# Side-chain swaps in a nanobody against the acetolactate synthase small subunit

The target was the acetolactate synthase small subunit from Methanopyri.

Target sequence: MLVKGGCELSKRRVLSVLVKDRPGVMQRVSGLFRRRGFNIDSIAEGPSEREGLARMTLTVKGNEQTIEQVVKQLNKLVDVIKVSELDPERTVERQLALVKIRTKDRARAAELARAAGAEVVDVGRETITVEIVGEPQDVESLLELMKDIGNIVEIARTGIVAMERET

Starting nanobody, numbered sequentially along the chain: EVQLVESGGGLVQPGGSLRLSCTASGMISRIYVMGWYRQAPGNQRELAATILGDTFTNYADSVKGRFTISRDKNTVYLQMNSLKPEDTAVYYCHLIAKTRRKGLGLYWGQGTQVTVSS

Structure prediction before any mutation:
Amino acid sequence: MLVKGGCELSKRRVLSVLVKDRPGVMQRVSGLFRRRGFNIDSIAEGPSEREGLARMTLTVKGNEQTIEQVVKQLNKLVDVIKVSELDPERTVERQLALVKIRTKDRARAAELARAAGAEVVDVGRETITVEIVGEPQDVESLLELMKDIGNIVEIARTGIVAMERET
Amino acid sequence: EVQLVESGGGLVQPGGSLRLSCTASGMISRIYVMGWYRQAPGNQRELAATILGDTFTNYADSVKGRFTISRDKNTVYLQMNSLKPEDTAVYYCHLIAKTRRKGLGLYWGQGTQVTVSS
């Protein structure tokens, strides 16, 4: 890439990709990204509003030319029905995390977690498990708080899902 | 030692506005959550509004669209518009913060009375 003046550091873009709900589609999309060296920060996939179709939400980093190539290459895959590049200023983004925390004072840990906006979903012998839902940056901030509440045993988190707002 | 200094309460007519503020001080290494809980006579203390970091807000359903929480460094503000008699309560500043000496803690202010009455 030779253009410097208008080219910022890596930009973040969210893509909504409607695909056929068939075995191997995820592997083909992943393979494309690996072969081309595209940088995926997050991928989420599940059934879509249309029967037989799934929706993948991809968060990609790169300059504008890289992002254009990602969209172009995705559109060439036979299983890809539609690729939409979401407007970063009009997009709702969400992520969910489940966090298991070991603590000697479960009641205190639960109090702190709830006060911060997390939901306690399980209480074990020496642990609590909390659910965090929010924008990706807010999930990161809550995870940092959880590390101060107790010792992290396990984190399970989704990829980012996203949708453009109407307004 | 963490100190919370609250201000802005008082008596206001229905439909009026008040702005609460709360400034946190002490040996604080990081503030995670600031906000406001409220307690009306005979009721349990309930969430009114909280903010994580600078942007992640959480509001009680009863105040959505009328209250706005914001934060500037160690100070949290609650703009209360279109006040109703049912908003009458003691409002407590709420803080989750890490200090150098004691680590993570949850802190409450002394409370500020808000009275909405004709």

All structures and effects on binding described here were computed, not measured.

## Design 1: F56L

What F56L did, basically, was leave predicted binding about where it was. In the binder's CDR2 loop, F56 rested against target residues D138 and L142. The smaller leucine kept D138 but no longer reached L142, a loss this version of the binder seemed to tolerate. The starting nanobody remained the reference, meaning the best design so far and the base for the next swap.

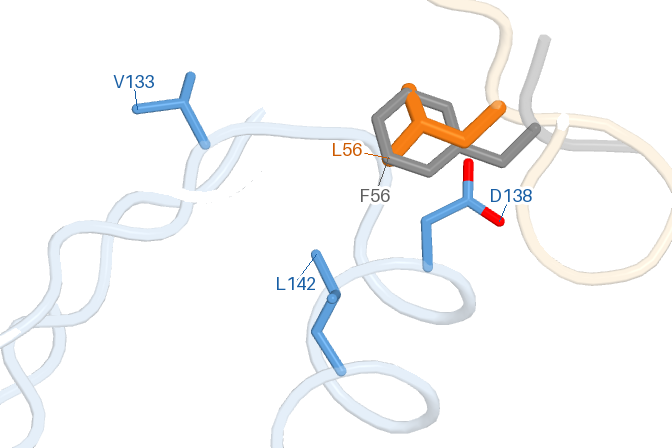
F56L beside target V133, D138 and L142, with the old side chain in gray, the new one in orange and target residues in blue. Dashes in these pictures mark polar contacts in a single prediction; the description keeps to bonds found in a majority of the models.

## Design 2: K98R

When introduced into the binder's CDR3, K98R improved predicted binding. Lysine had formed a salt bridge with target D148 and also lay against it, while arginine kept just the salt bridge. Arginine's flat, charged tip can offer a carboxylate paired hydrogen bonds, which may have suited D148 better, though the contacts alone did not explain the gain. R98 was carried forward.

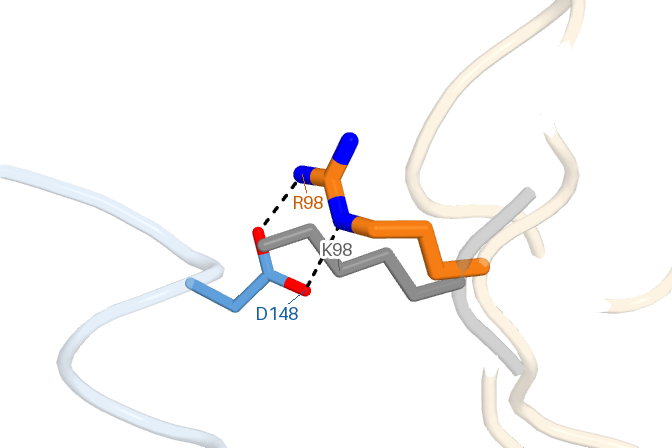
A close-up of K98R with target D148.

## Design 3: L52A

With L52A, the binder was predicted to bind more strongly than the reference. In CDR2, L52 had pressed against target S141 and L142, whereas alanine only grazed target A116 and L142. Binder I96 also lost its contact with target A116.

A better result from less contact suggested that leucine had been too bulky here, perhaps keeping its neighbors from settling onto the target. A52 joined R98 in the reference.

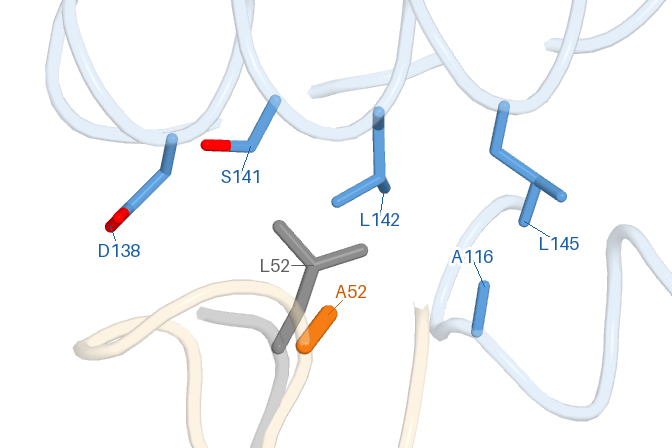
L52A among target A116, D138, S141, L142 and L145.

## Design 4: F56L alongside A52 and R98

In the new F56L mutant, predicted binding was sharply diminished. Binder F56 now lay against target G117, D138 and L142, and with leucine there, the binder could not be placed reliably on the target.

The same swap had been neutral in the starting nanobody, so its effect depended on the surrounding sequence. Possibly trimming binder position 52 had left the ring more responsible for covering target L142, although position 98 had changed too. F56 stayed.

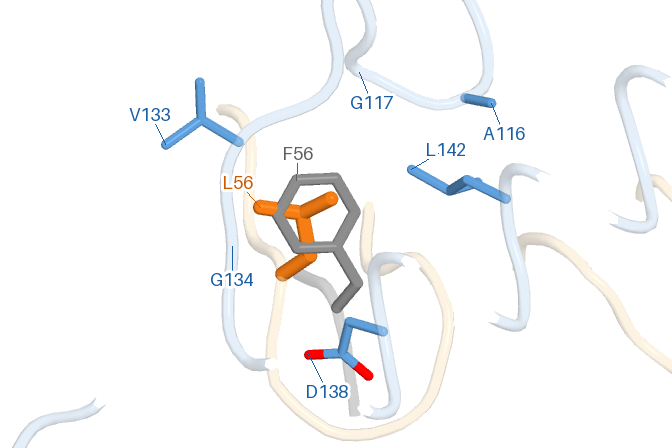
F56L with nearby target residues, including G117, V133, D138 and L142.

## Design 5: T99S

Placed in the reference, T99S shifted predicted binding far in the wrong direction. Neither threonine nor serine made a lasting target contact from this CDR3 position, so the contacts offered no explanation. Threonine's branched side chain may have helped shape the loop. The swap was dropped.

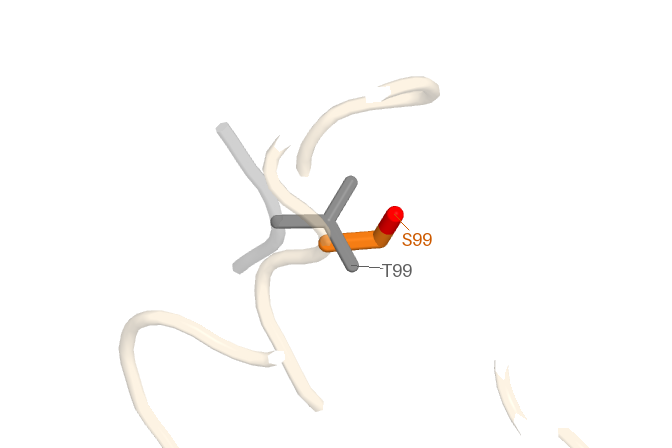
T99S, with no target residue close enough to be drawn.

## Design 6: R98K

Predicted affinity with R98K was severely compromised. Both side chains formed a salt bridge from CDR3 to target D148, so the bridge's mere presence could not account for the difference. Still, the reversal agreed with design 2: arginine was preferred with either leucine or alanine at binder position 52, perhaps because of how it presented its charge. R98 was kept.

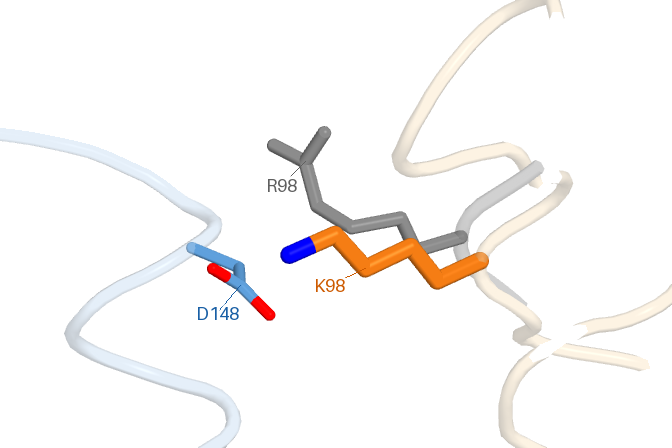
R98K next to target D148.

## Design 7: L106N

What L106N did was greatly reduce predicted binding. L106, in the binder's CDR3, had leaned on E111 and L112 of a target helix, and the asparagine version had no dependable bound structure. Asparagine is close to leucine in size but polar, and its amide was probably a poor partner for target L112 and the carbon stem of E111. The reference kept L106.

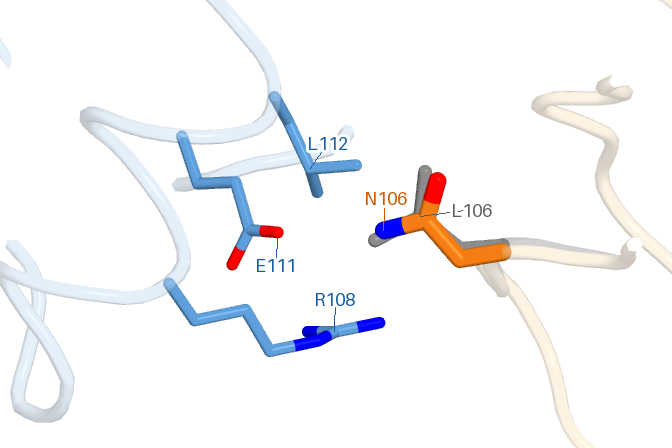
L106N beside target R108, E111 and L112.

## Design 8: F56N

Introduced into CDR2, F56N badly impaired modelled binding. The phenylalanine ring had covered target G117, D138 and L142, while asparagine left the binder's placement uncertain. As with leucine in this same background, the likely problem was the loss of a broad aromatic face, here with polarity added. F56 remained in place.

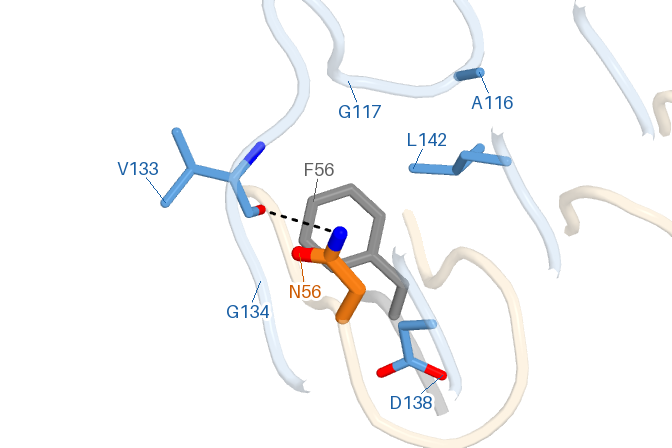
F56N with surrounding target residues, among them G117, V133, D138 and L142.

## Design 9: R30N

The R30N binder was predicted to bind about as strongly as the reference. In CDR1, R30 touched target E144, though without the salt bridge it had made in the starting design. Asparagine formed no persistent target contact, which suggested that the arginine was contributing little in this background. With no gain from the swap, R30 stayed.

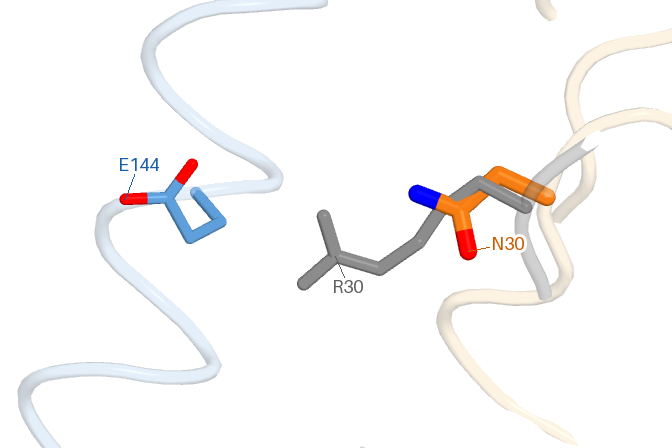
A close-up of R30N with target E144.

## Design 10: L104Q

In the L104Q mutant, computed binding fell steeply. L104 in CDR3 had nestled among target L112, L145, D148 and I149, and it also made a backbone hydrogen bond with target R108. Glutamine yielded no trustworthy complex. That patch of the target was mostly hydrophobic, and an amide buried there would probably give up its water without finding good replacement partners. The swap was discarded.

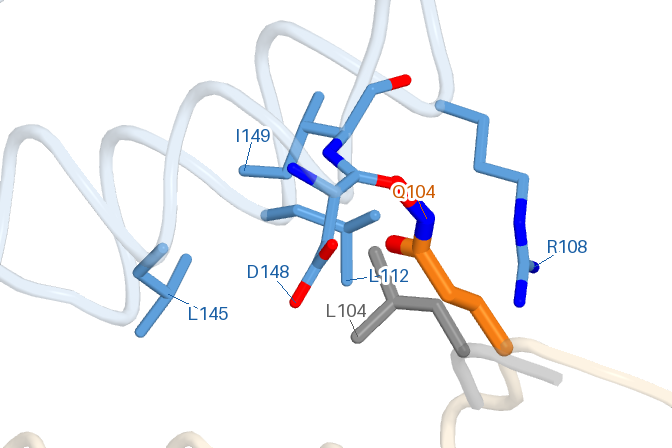
L104Q among target R108, L112, L145, D148 and I149.

## Design 11: Y32K

Y32K, when placed in the reference, caused a large unfavorable shift in predicted binding. This CDR1 tyrosine had stretched along target E144, L145 and D148 and hydrogen-bonded to D148. With lysine, no convincing bound arrangement emerged.

A positive charge might look attractive beside acidic residues, but it apparently could not replace a ring that offered both a packing surface and a hydroxyl group. Y32 was retained.

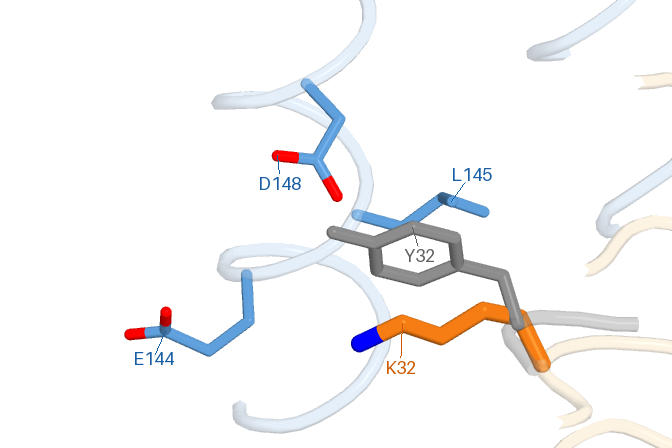
Y32K beside target E144, L145 and D148.

## Design 12: L104P

Expected affinity with L104P was much lower. Leucine's fit against target L112, L145, D148 and I149 gave way to a complex too uncertain to interpret. Proline is nonpolar, but it has little reach and restricts the backbone, so it may have underfilled the patch and bent CDR3 away from target R108. Together with glutamine, it suggested that this position needed both hydrophobic character and the right shape. L104 stayed.

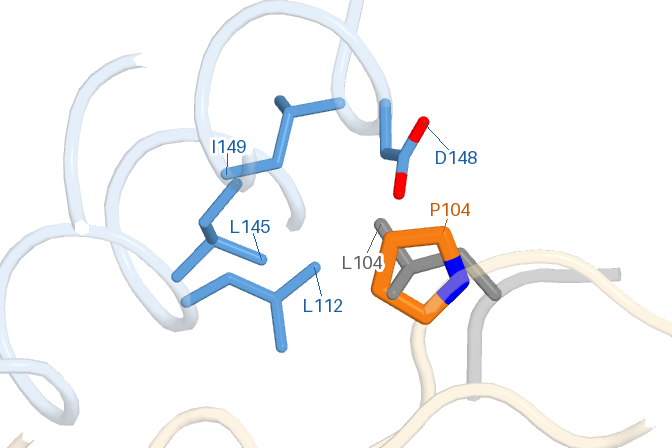
L104P with target L112, L145, D148 and I149.

## Design 13: F56M

The effect of F56M was to cut predicted binding heavily. Methionine still touched target D138 and L142, exchanged target G117 for I132, and added a backbone hydrogen bond with D138. Elsewhere, binder L106 lost its contact with target E111.

The new contacts evidently did not compensate. Leucine, asparagine and methionine had now all fared poorly in this background, pointing to a need for phenylalanine's rigid, flat shape beyond hydrophobicity alone. The reference was unchanged.

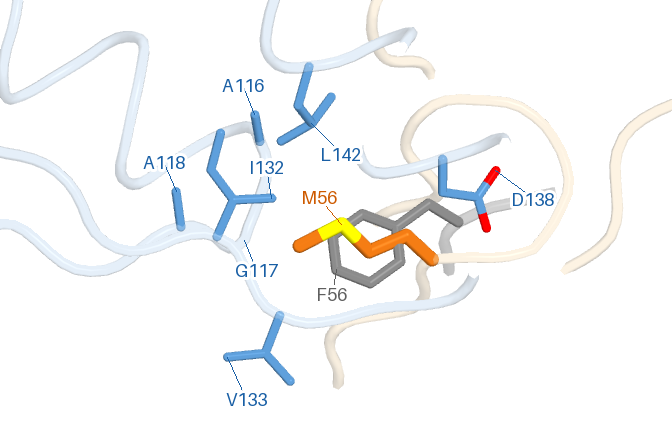
F56M with target residues including G117, I132, D138 and L142.

## Design 14: T55S

When introduced into CDR2, T55S strongly impaired predicted binding. Serine preserved threonine's hydrogen bond to target D138, while binder Y32 lost contact with target E144. These modest changes did not explain so large a drop, although the missing methyl group may have loosened the loop. T55 was kept.

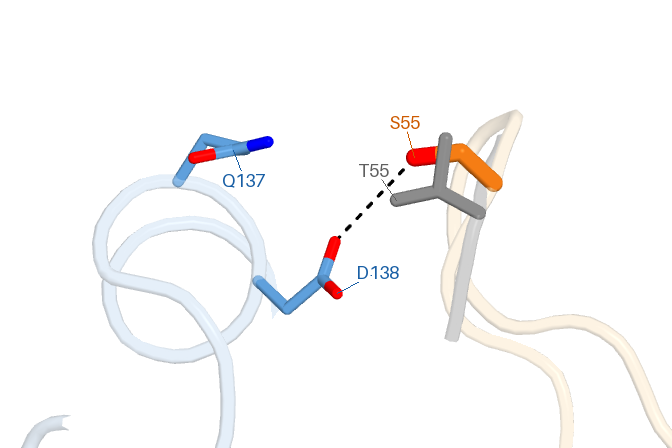
T55S next to target Q137 and D138.

## Design 15: V33A

With V33A, the binder was predicted to bind far more strongly than the reference. At this CDR1 position, alanine touched target A116 just as valine had, and the differences appeared elsewhere. Binder framework residue Y37 came to rest on target A115, and binder T50 and H94 both gained hydrogen bonds to the backbone of A115. Meanwhile, binder Y32 lost target E144, and binder L106 lost target L112.

The smaller side chain plausibly let the nanobody sit closer to the end of the target helix carrying A115 and A116, bringing existing side chains into range. A33 was carried forward.

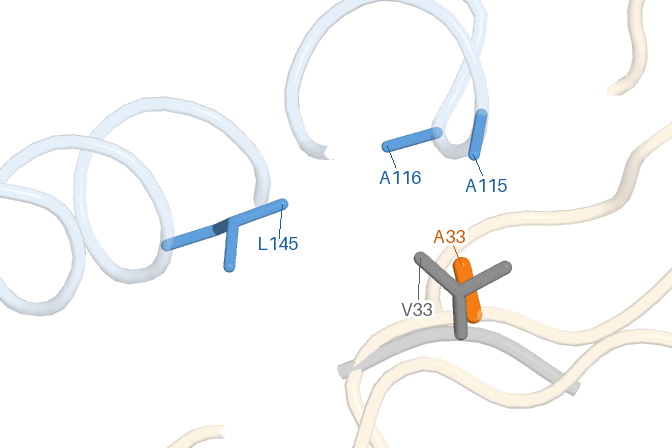
V33A beside target A115, A116 and L145.

## The resulting binder: V33A, L52A and K98R

Design 15 was the best overall. It combined V33A, L52A and K98R, had a confidently modelled interface, and was predicted to bind far better than the starting nanobody.

Final sequence: EVQLVESGGGLVQPGGSLRLSCTASGMISRIYAMGWYRQAPGNQRELAATIAGDTFTNYADSVKGRFTISRDKNTVYLQMNSLKPEDTAVYYCHLIARTRRKGLGLYWGQGTQVTVSS

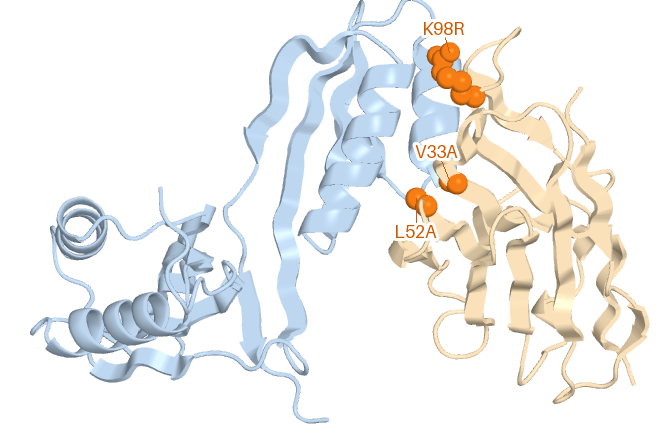
The whole final complex, with the target in pale blue, the binder in pale orange and the side chains changed by V33A, L52A and K98R as orange spheres.

## What this target wants from a binder

The predictions favored hydrophobic and aromatic side chains laid against the target's helices. Binder L104 covered target L112, L145 and I149, binder Y32 lay on target L145 and hydrogen-bonded to D148, and binder F56 spanned target G117, V133, D138 and L142. Leucine was also preferred over asparagine at binder position 106, beside target E111.

Among polar contacts, they favored arginine over lysine at binder position 98, facing target D148, and threonine over serine at 55, facing target D138. Binder R30 formed a salt bridge with target E144 in the final model but had been replaceable when tested.

At binder positions 33 and 52, near target A116, the predictions favored alanine over the larger starting residues. With A33 in place, binder Y37, T50 and H94 all engaged target A115.

The changes to avoid, by these predictions, were polar amides at binder positions 104 and 106, proline at 104, lysine at 32, and loss of the F56 ring once A52 and R98 were present. Even serine for binder T99, which had no steady hold on the target, carried a large predicted cost.